User: An arginine on a helix, long and positively charged, stands out in this site on a bacterial DUF3168 domain-containing protein. How do changes to a nanobody facing it play out?

Target: MATRQQIRASIRTLIAGFFTSAFDYRPGQLFDDELPCASTYFESGESQRDFDDDAETTAQLAIEILARTSGTPDTELDALARQVEQAIRADNTLGGLVDQVVRTGFQYDRDPESLDASLTLYFKVQYTDED

Starting nanobody: QVQLVETGGGLVQAGGSLRLSCAASGNISNLLVMGWYRQAPGKQRELVAAILSNGHKNYADSVQGRFTISRDNAKNAVYLQMNSLTPEDTAVYFCNAIVDSPSRPGSLDHYWGQGTQVTVSS

A model of the two together, with the target as the first chain:
């Protein structure tokens, strides 16, 4: 059984070694010396309760990677994303906290007026919900 | 303000074993990850093993089944038991620690030891 907070914290700890900063929320302000960073947050979820009052939840979780790039933003972002994906694949139950974590999609975002670029990885998380 | 001290490196014959130790001291209340990286001459530093605060362990493919990482939470120490060593394991081994920054939730502080040489002769 898991809470959304426990899942975010577990993923943050799992990926922390690949980034200068790793958040389990989306910070409103980022500083240059915090990049590259990752932010882990839920987008949405759907729950189905059974007769035992337990909720089975399928949720969409995002890991947003943000980096200051120097001319090859996709390559630089892809290198960080590969490390995140490999770590989750190696521990896709988060030590038994959830039933599974599976990558479902990705989205690049490049601001032409900034050297900052992002790549968001999307995951489906299935778990028995304590929230 | 975290200090890491590695011990246990040295010279060993192929097929032999070594145990590396790393003790963390200083402001360590928010320790999230400890681990070992290595760097051979002319190569980039690479992850060898890490242990997360929840007890999960990650290993590089090249050491899986031969190396074991462990942690003593009371001493804030991490150990790397290295068995069945080959000359390809020769490198400087670095202890690494990652802590939550006390000044900003979610920010991380990364610390490195000075490294300890491991040499495996054939």
């Amino acid at each position: 059984m898991a809470t959304r907070q426990q899942i975010r914290a577990s993923i943050r700890t799992l990926i922390a070694g690949f980034f200068t900063s790793a958040f389990d929320y989306r910070p409103g302000q980022l500083f240059d010396d915090e990049l590259p960073c990752a932010s882990t947050y839920f987008e949405s979820g759907e729950s189905q309760r059974d007769f035992d009052d337990d909720a089975e939840t399928t949720a969409q979780l995002a890991i947003e990677i943000l980096a200051r790039t120097s001319g090859t933003p996709d390559t630089e972002l892809d290198a960080l994303a590969r490390q995140v994906e490999q770590a989750i694949r190696a521990d896709n139950t988060l030590g038994g906290l959830v039933d599974q974590v599976v990558r479902t999609g990705f989205q690049y975002d490049r601001d032409p007026e900034s050297l900052d670029a992002s790549l968001t990885l999307y995951f489906k998380v299935q778990y028995t919900d304590e929230d | 303000q975290v200090q890491l001290v590695e011990t246990g490196g040295g010279l060993v014959q192929a097929g032999g074993s070594l145990r590396l130790s790393c003790a963390a001291s200083g402001n360590i209340s928010n320790l999230l990850v400890m681990g070992w990286y290595r760097q051979a001459p002319g190569k980039q530093r690479e992850l060898v093993a890490a242990i997360l605060s929840n007890g999960h362990k990650n290993y590089a493919d090249s050491v899986q089944g031969r190396f074991t990482i462990s942690r003593d939470n009371a001493k804030n120490a991490v150990y790397l038991q290295m068995n069945s060593l080959t000359p390809e394991d020769t490198a400087v081994y670095f202890c690494n620690a990652i802590v939550d920054s006390p000044s900003r939730p979610g920010s991380l502080d990364h610390y490195w030891g000075q490294g300890t040489q491991v040499t495996v002769s054939s």

Advisor: That arginine is the target's R12. Numbering runs sequentially along each chain, with no antibody scheme. Nothing here is assayed: the structures and all effects on binding are a model's predictions.

User: Take I98W with H110N in the nanobody's CDR3. I98 rests on the target's A16, while H110 touches G17 and hydrogen-bonds to the F19 backbone.

Advisor: Computed binding goes down. The mutant has no reliable placement on the target. Tryptophan may be too broad or asparagine too short, but their effects cannot be separated.

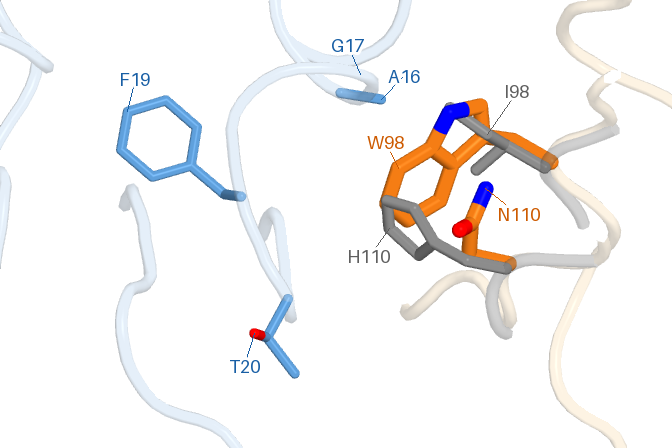
I98W and H110N near the target's A16, G17 and F19, with old side chains gray, new ones orange and target residues blue. These views use one predicted model apiece and draw its polar contacts as dashes; only those that persist from model to model count as bonds in the text.

User: What about L52F with D100Y? L52, in CDR2, lies against the target's T13 and L14, and CDR3's D100 forms a salt bridge with R12.

Advisor: Predicted affinity decreases, and the binding position becomes uncertain. Tyrosine lacks the charge to pair with R12, and phenylalanine may crowd the helix.

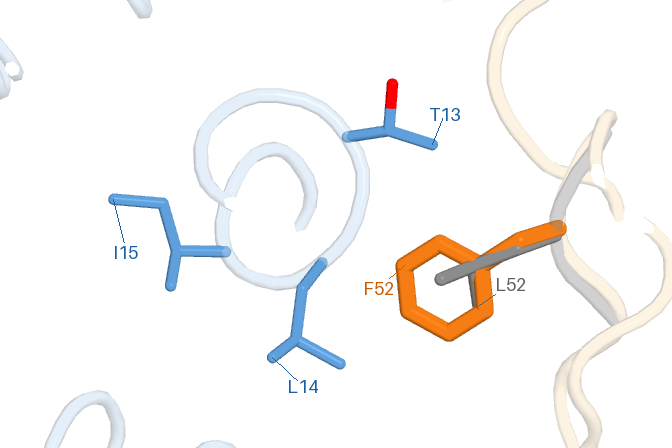
L52F beside the target's T13, L14 and I15.

User: And H56S with L108E? CDR2's H56 touches the target's G95, and CDR3's L108 sits against R12, A16 and A22.

Advisor: The pair is predicted to impair binding, with no dependable pose. Although glutamate could attract R12, it brings charge to a largely nonpolar spot, which may be costly.

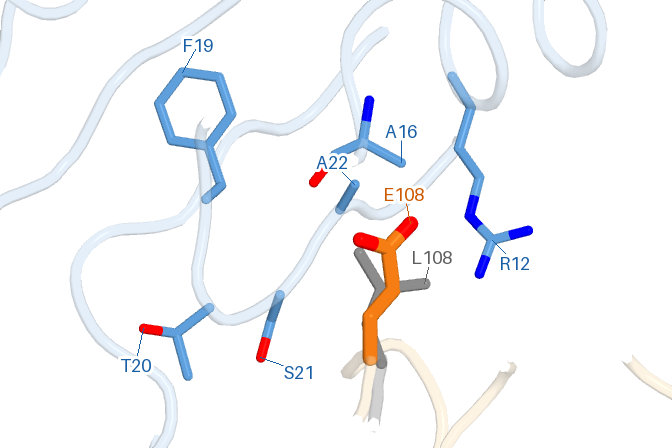
L108E among the target's R12, A16 and A22.

User: How do G106K and S107T fare in CDR3? The backbone of G106 hydrogen-bonds to the target's R12, and S107 only grazes R12, S21 and F23.

Advisor: Computed binding goes down, and the model cannot settle on a complex. Lysine adds bulk and positive charge near R12, possibly where the loop needs glycine's flexibility. The starting design remains the current lead.

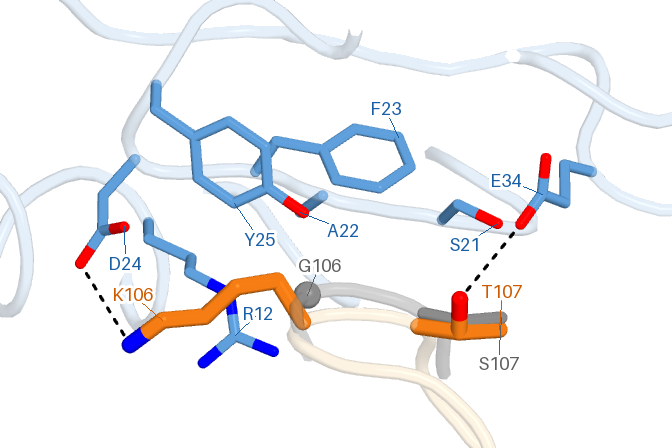
G106K and S107T near the target's R12, F23 and D24.

User: Consider N58Q with S107A. CDR2's N58 just brushes the target's L14, and S107 has the same faint contacts.

Advisor: Predicted affinity increases greatly, making this the current lead. Q58 hydrogen-bonds to the L14 backbone, and A107 packs against F23. The nanobody's G106 and L108 gain backbone bonds with the target's D24 and A22, although packing is lost between R104 and E34 and between L108 and both A16 and A22. Glutamine's extra reach and a closer fit of CDR3 along the target's strand could both contribute.

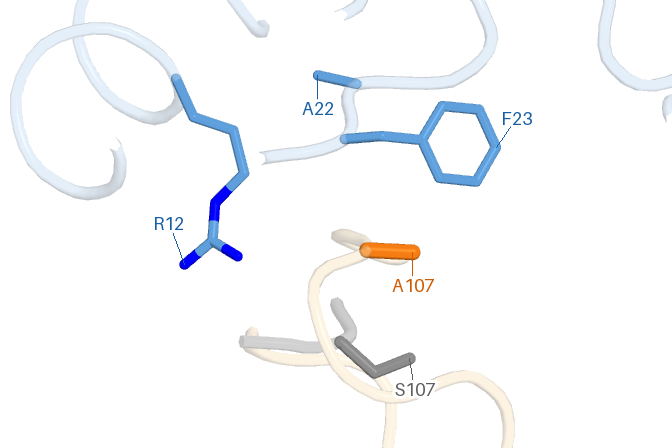
S107A beside the target's R12, A22 and F23.

User: What follows from L52V with R104L? L52 touches the target's T13 and L14. CDR3's R104 lies on F23, bonds to the Q29 backbone and forms a salt bridge with E34.

Advisor: Computed binding goes down sharply. V52 keeps only L14, L104 makes no lasting contact, and the nanobody's P105 loses its backbone bond to the target's Y25. Leucine probably lacks the reach and charge needed here, though valine may share the blame.

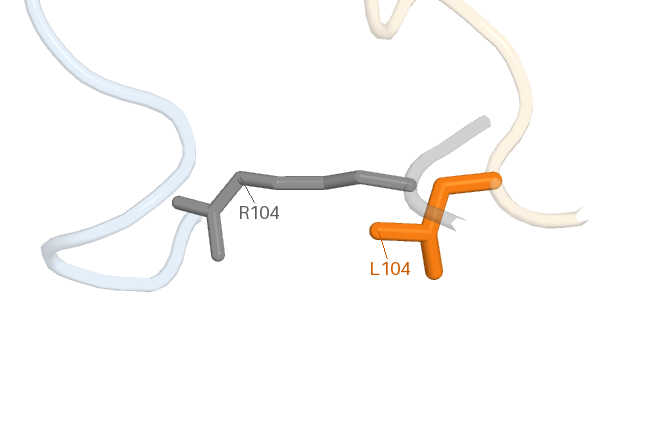
R104L, with no target residue close enough to be drawn.

User: Suppose L52F comes with D100E, changing the residues that meet the target's T13 and L14 and pair with R12.

Advisor: This is predicted to impair binding severely, and no trustworthy pose emerges. Glutamate keeps the charge, so either its extra length or the phenylalanine ring presumably fits poorly.

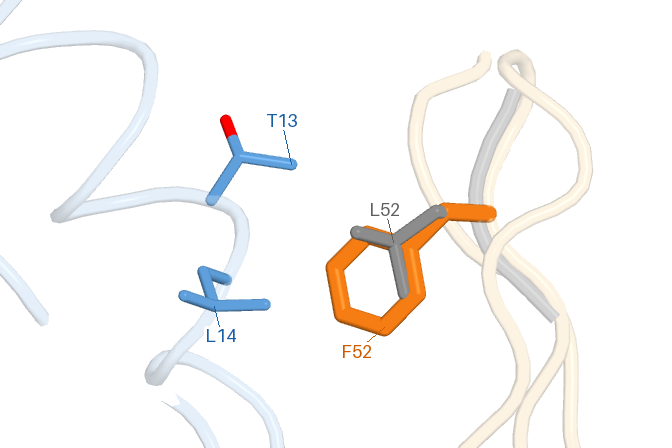
L52F next to the target's T13 and L14.

User: What of Q58R with H110Y? Q58 and H110 hydrogen-bond to the target's backbone at L14 and F19, respectively.

Advisor: Predicted affinity decreases steeply, leaving the nanobody without a clear placement. Arginine may be too long to reproduce glutamine's bond, but this mutant alone cannot single it out.

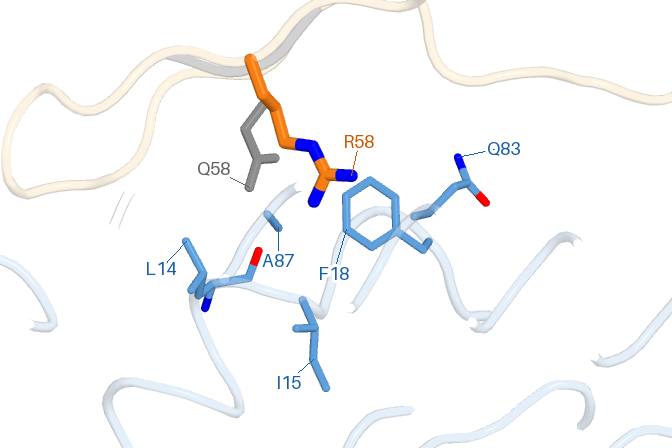
Q58R near the target's L14, F18 and A87.

User: And R104T with G106N? R104 holds the target's F23, Q29 and E34, while the G106 backbone bonds to R12 and D24.

Advisor: Computed binding goes down a long way. The nanobody shifts, T104 has no stable contact, and N106 only skims D24. Also gone are the D100 salt bridge to R12, the P105 bond to Y25 and the A107 packing on F23. The loop seems to depend on its arginine, its glycine or both.

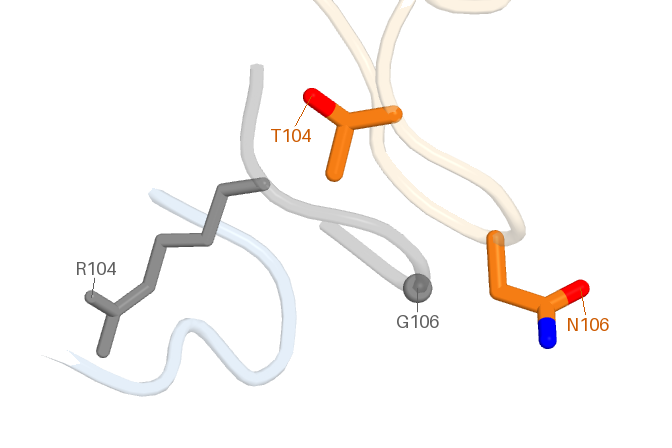
G106N and R104T, with no target residue near enough to appear.

User: How about I98R with H110Y? I98 rests on the target's A16, and H110 bonds to the F19 backbone.

Advisor: The combination is predicted to improve binding and becomes the current lead. Both new residues pack against A16, and Y110 hydrogen-bonds to its backbone, while R104 and P105 lose their bonds to the target's Q29 and Y25. Long side chains with polar tips may suit this helix end. Since H110Y appears here too, the previous drop probably owes more to Q58R.

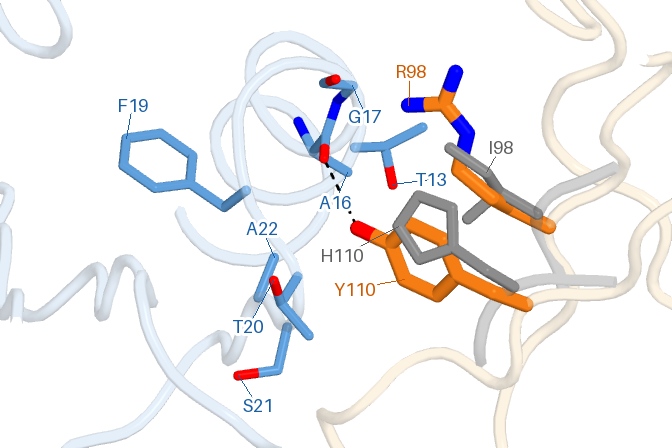
H110Y and I98R around the target's A16, G17 and F19.

User: What happens with P105D and A107Y in CDR3? P105 now barely reaches the target's Y25, and A107 sits on F23.

Advisor: Predicted affinity decreases drastically, and the pose is unresolved. Removing proline may loosen the loop, and tyrosine may not fit where alanine does.

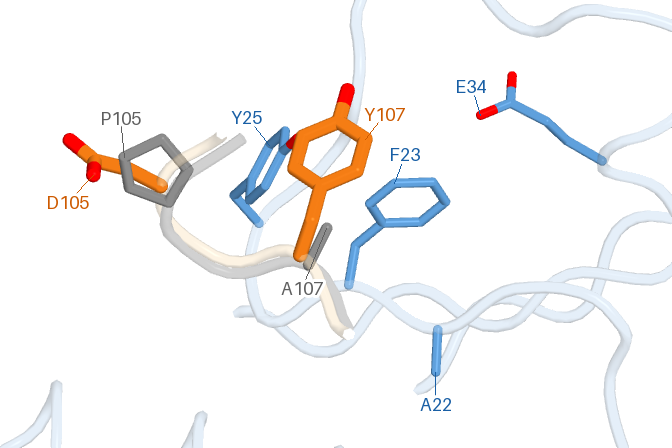
A107Y and P105D near the target's F23, Y25 and E34.

User: Take L31I with H56I. L31, in CDR1, has no consistent target contact, and H56 now leans on the target's D91.

Advisor: Computed binding goes up, so both replacements join the current lead. I31 still makes no lasting contact, and I56 still leans on D91. Elsewhere, Q58 gains packing on F18, and R98 bonds to the A16 and F19 backbones as Y110 gives up its A16 bond. The replaced residues' own contacts do not explain the gain, which may be indirect.

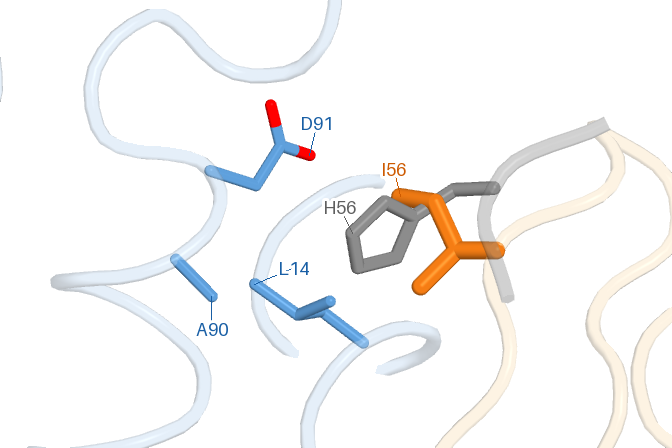
H56I beside the target's L14, A90 and D91.

User: And N30S with L108V? CDR1's N30 makes no steady contact, and L108 packs against the target's R12.

Advisor: These are predicted to impair binding greatly. S30 stays out of contact, but the nanobody shifts, with V108 lying on A16 and T20 and forming a backbone bond with T20. R98 gains packing on G17, and G106 a backbone bond with A22. However, framework residues Y37 and L47 lose the target's G17 and F18, and L52 leaves L14. The shorter valine may pull the loop out of register.

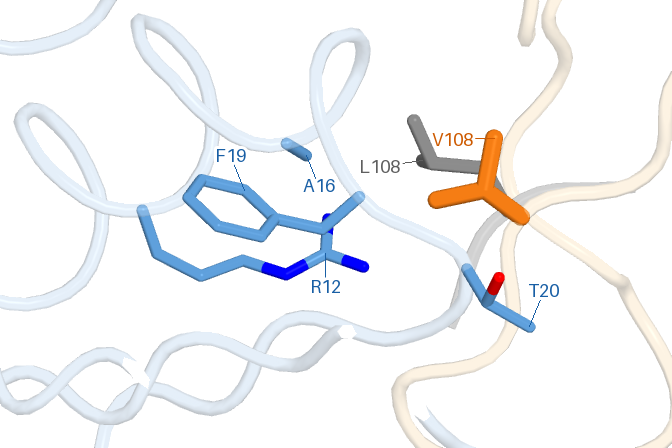
L108V among the target's R12, A16 and T20.

User: What about N54S with Y110H? CDR2's N54 has no stable contact, and Y110 now only brushes the target's T20, S21 and D33.

Advisor: Computed binding goes down substantially. S54 makes no steady contact, while H110 packs on T20 and bonds to its backbone. R104 regains the target's Q29 and F31, and P105 regains Y25. Yet R98 loses its own T20 backbone bond, Y37 its G17 bond and I56 its D91 contact. Histidine may compete with R98, though an effect of N54S cannot be excluded.

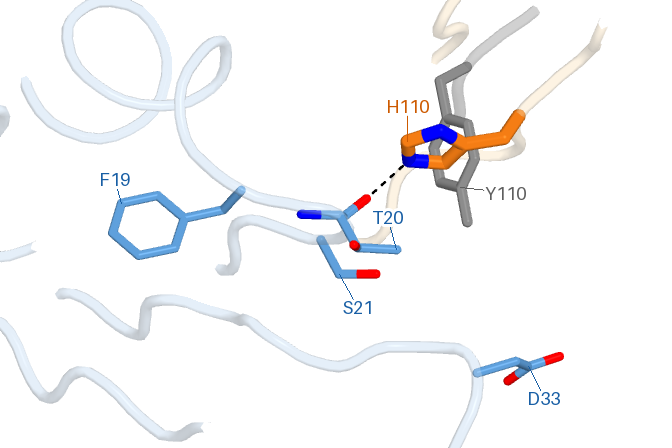
Y110H near the target's T20, S21 and D33.

User: How does K57L do alongside L108V? CDR2's K57 holds nothing steadily, and L108 rests on the target's R12.

Advisor: Predicted affinity decreases sharply, with no convincing pose. Both mutants carrying L108V fare poorly, which casts suspicion on the valine without isolating it.

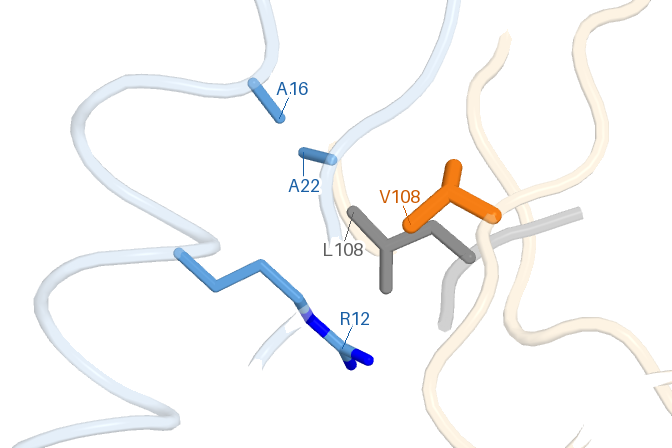
L108V beside the target's R12, A16 and A22.

User: And P105Y with L108F, where P105 grazes the target's Y25 and L108 meets R12?

Advisor: Computed binding goes down heavily, and the placement is again unreliable. The aromatic rings may crowd CDR3, or the loop may miss proline's rigidity.

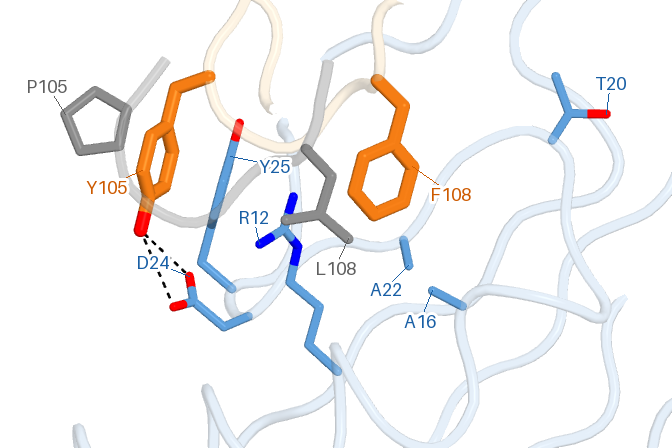
L108F and P105Y near the target's R12, A22 and Y25.

User: Which design comes out best overall?

Advisor: The current lead, carrying L31I, H56I, N58Q, I98R, S107A and H110Y. Its predicted affinity is far above the starting design's, and its interface is modelled with confidence.

Final nanobody: QVQLVETGGGLVQAGGSLRLSCAASGNISNILVMGWYRQAPGKQRELVAAILSNGIKQYADSVQGRFTISRDNAKNAVYLQMNSLTPEDTAVYFCNARVDSPSRPGALDYYWGQGTQVTVSS

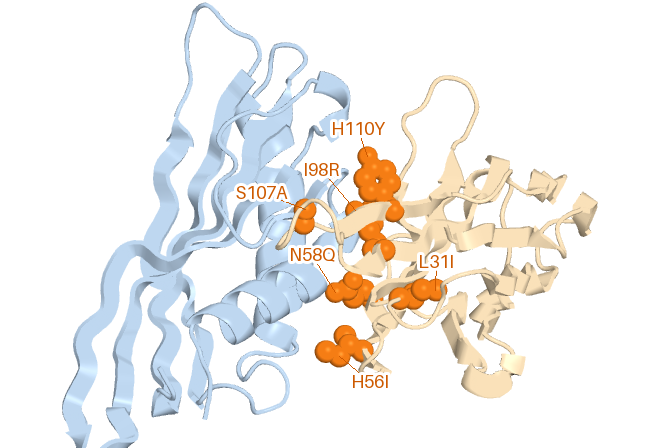
The final complex, with the target pale blue, the nanobody pale orange and side chains that differ from the start as orange spheres.

User: So what does this target want from a binder?

Advisor: The predictions favor surrounding the target's R12 with the binder's D100 for charge, G106 for backbone bonding and L108 for nonpolar packing. They favor small A107 against the target's F23, and long, positive R104 reaching E34.

Where the target's helix ends, exposed backbone appears to suit long hydrogen-bond donors: the binder's Q58 reaches L14, Y37 reaches G17, and R98, accompanied by Y110, reaches A16, F19 and T20. Aliphatic L47, L52 and I56 cover the target's F18, L14 and D91.

Since replacements come in pairs, individual verdicts are tentative. Still, the predictions argue against resizing the binder's L52 or L108, putting charge at 108, altering D100, shortening R104, lengthening Q58, replacing P105 or adding bulk at 106 and 107.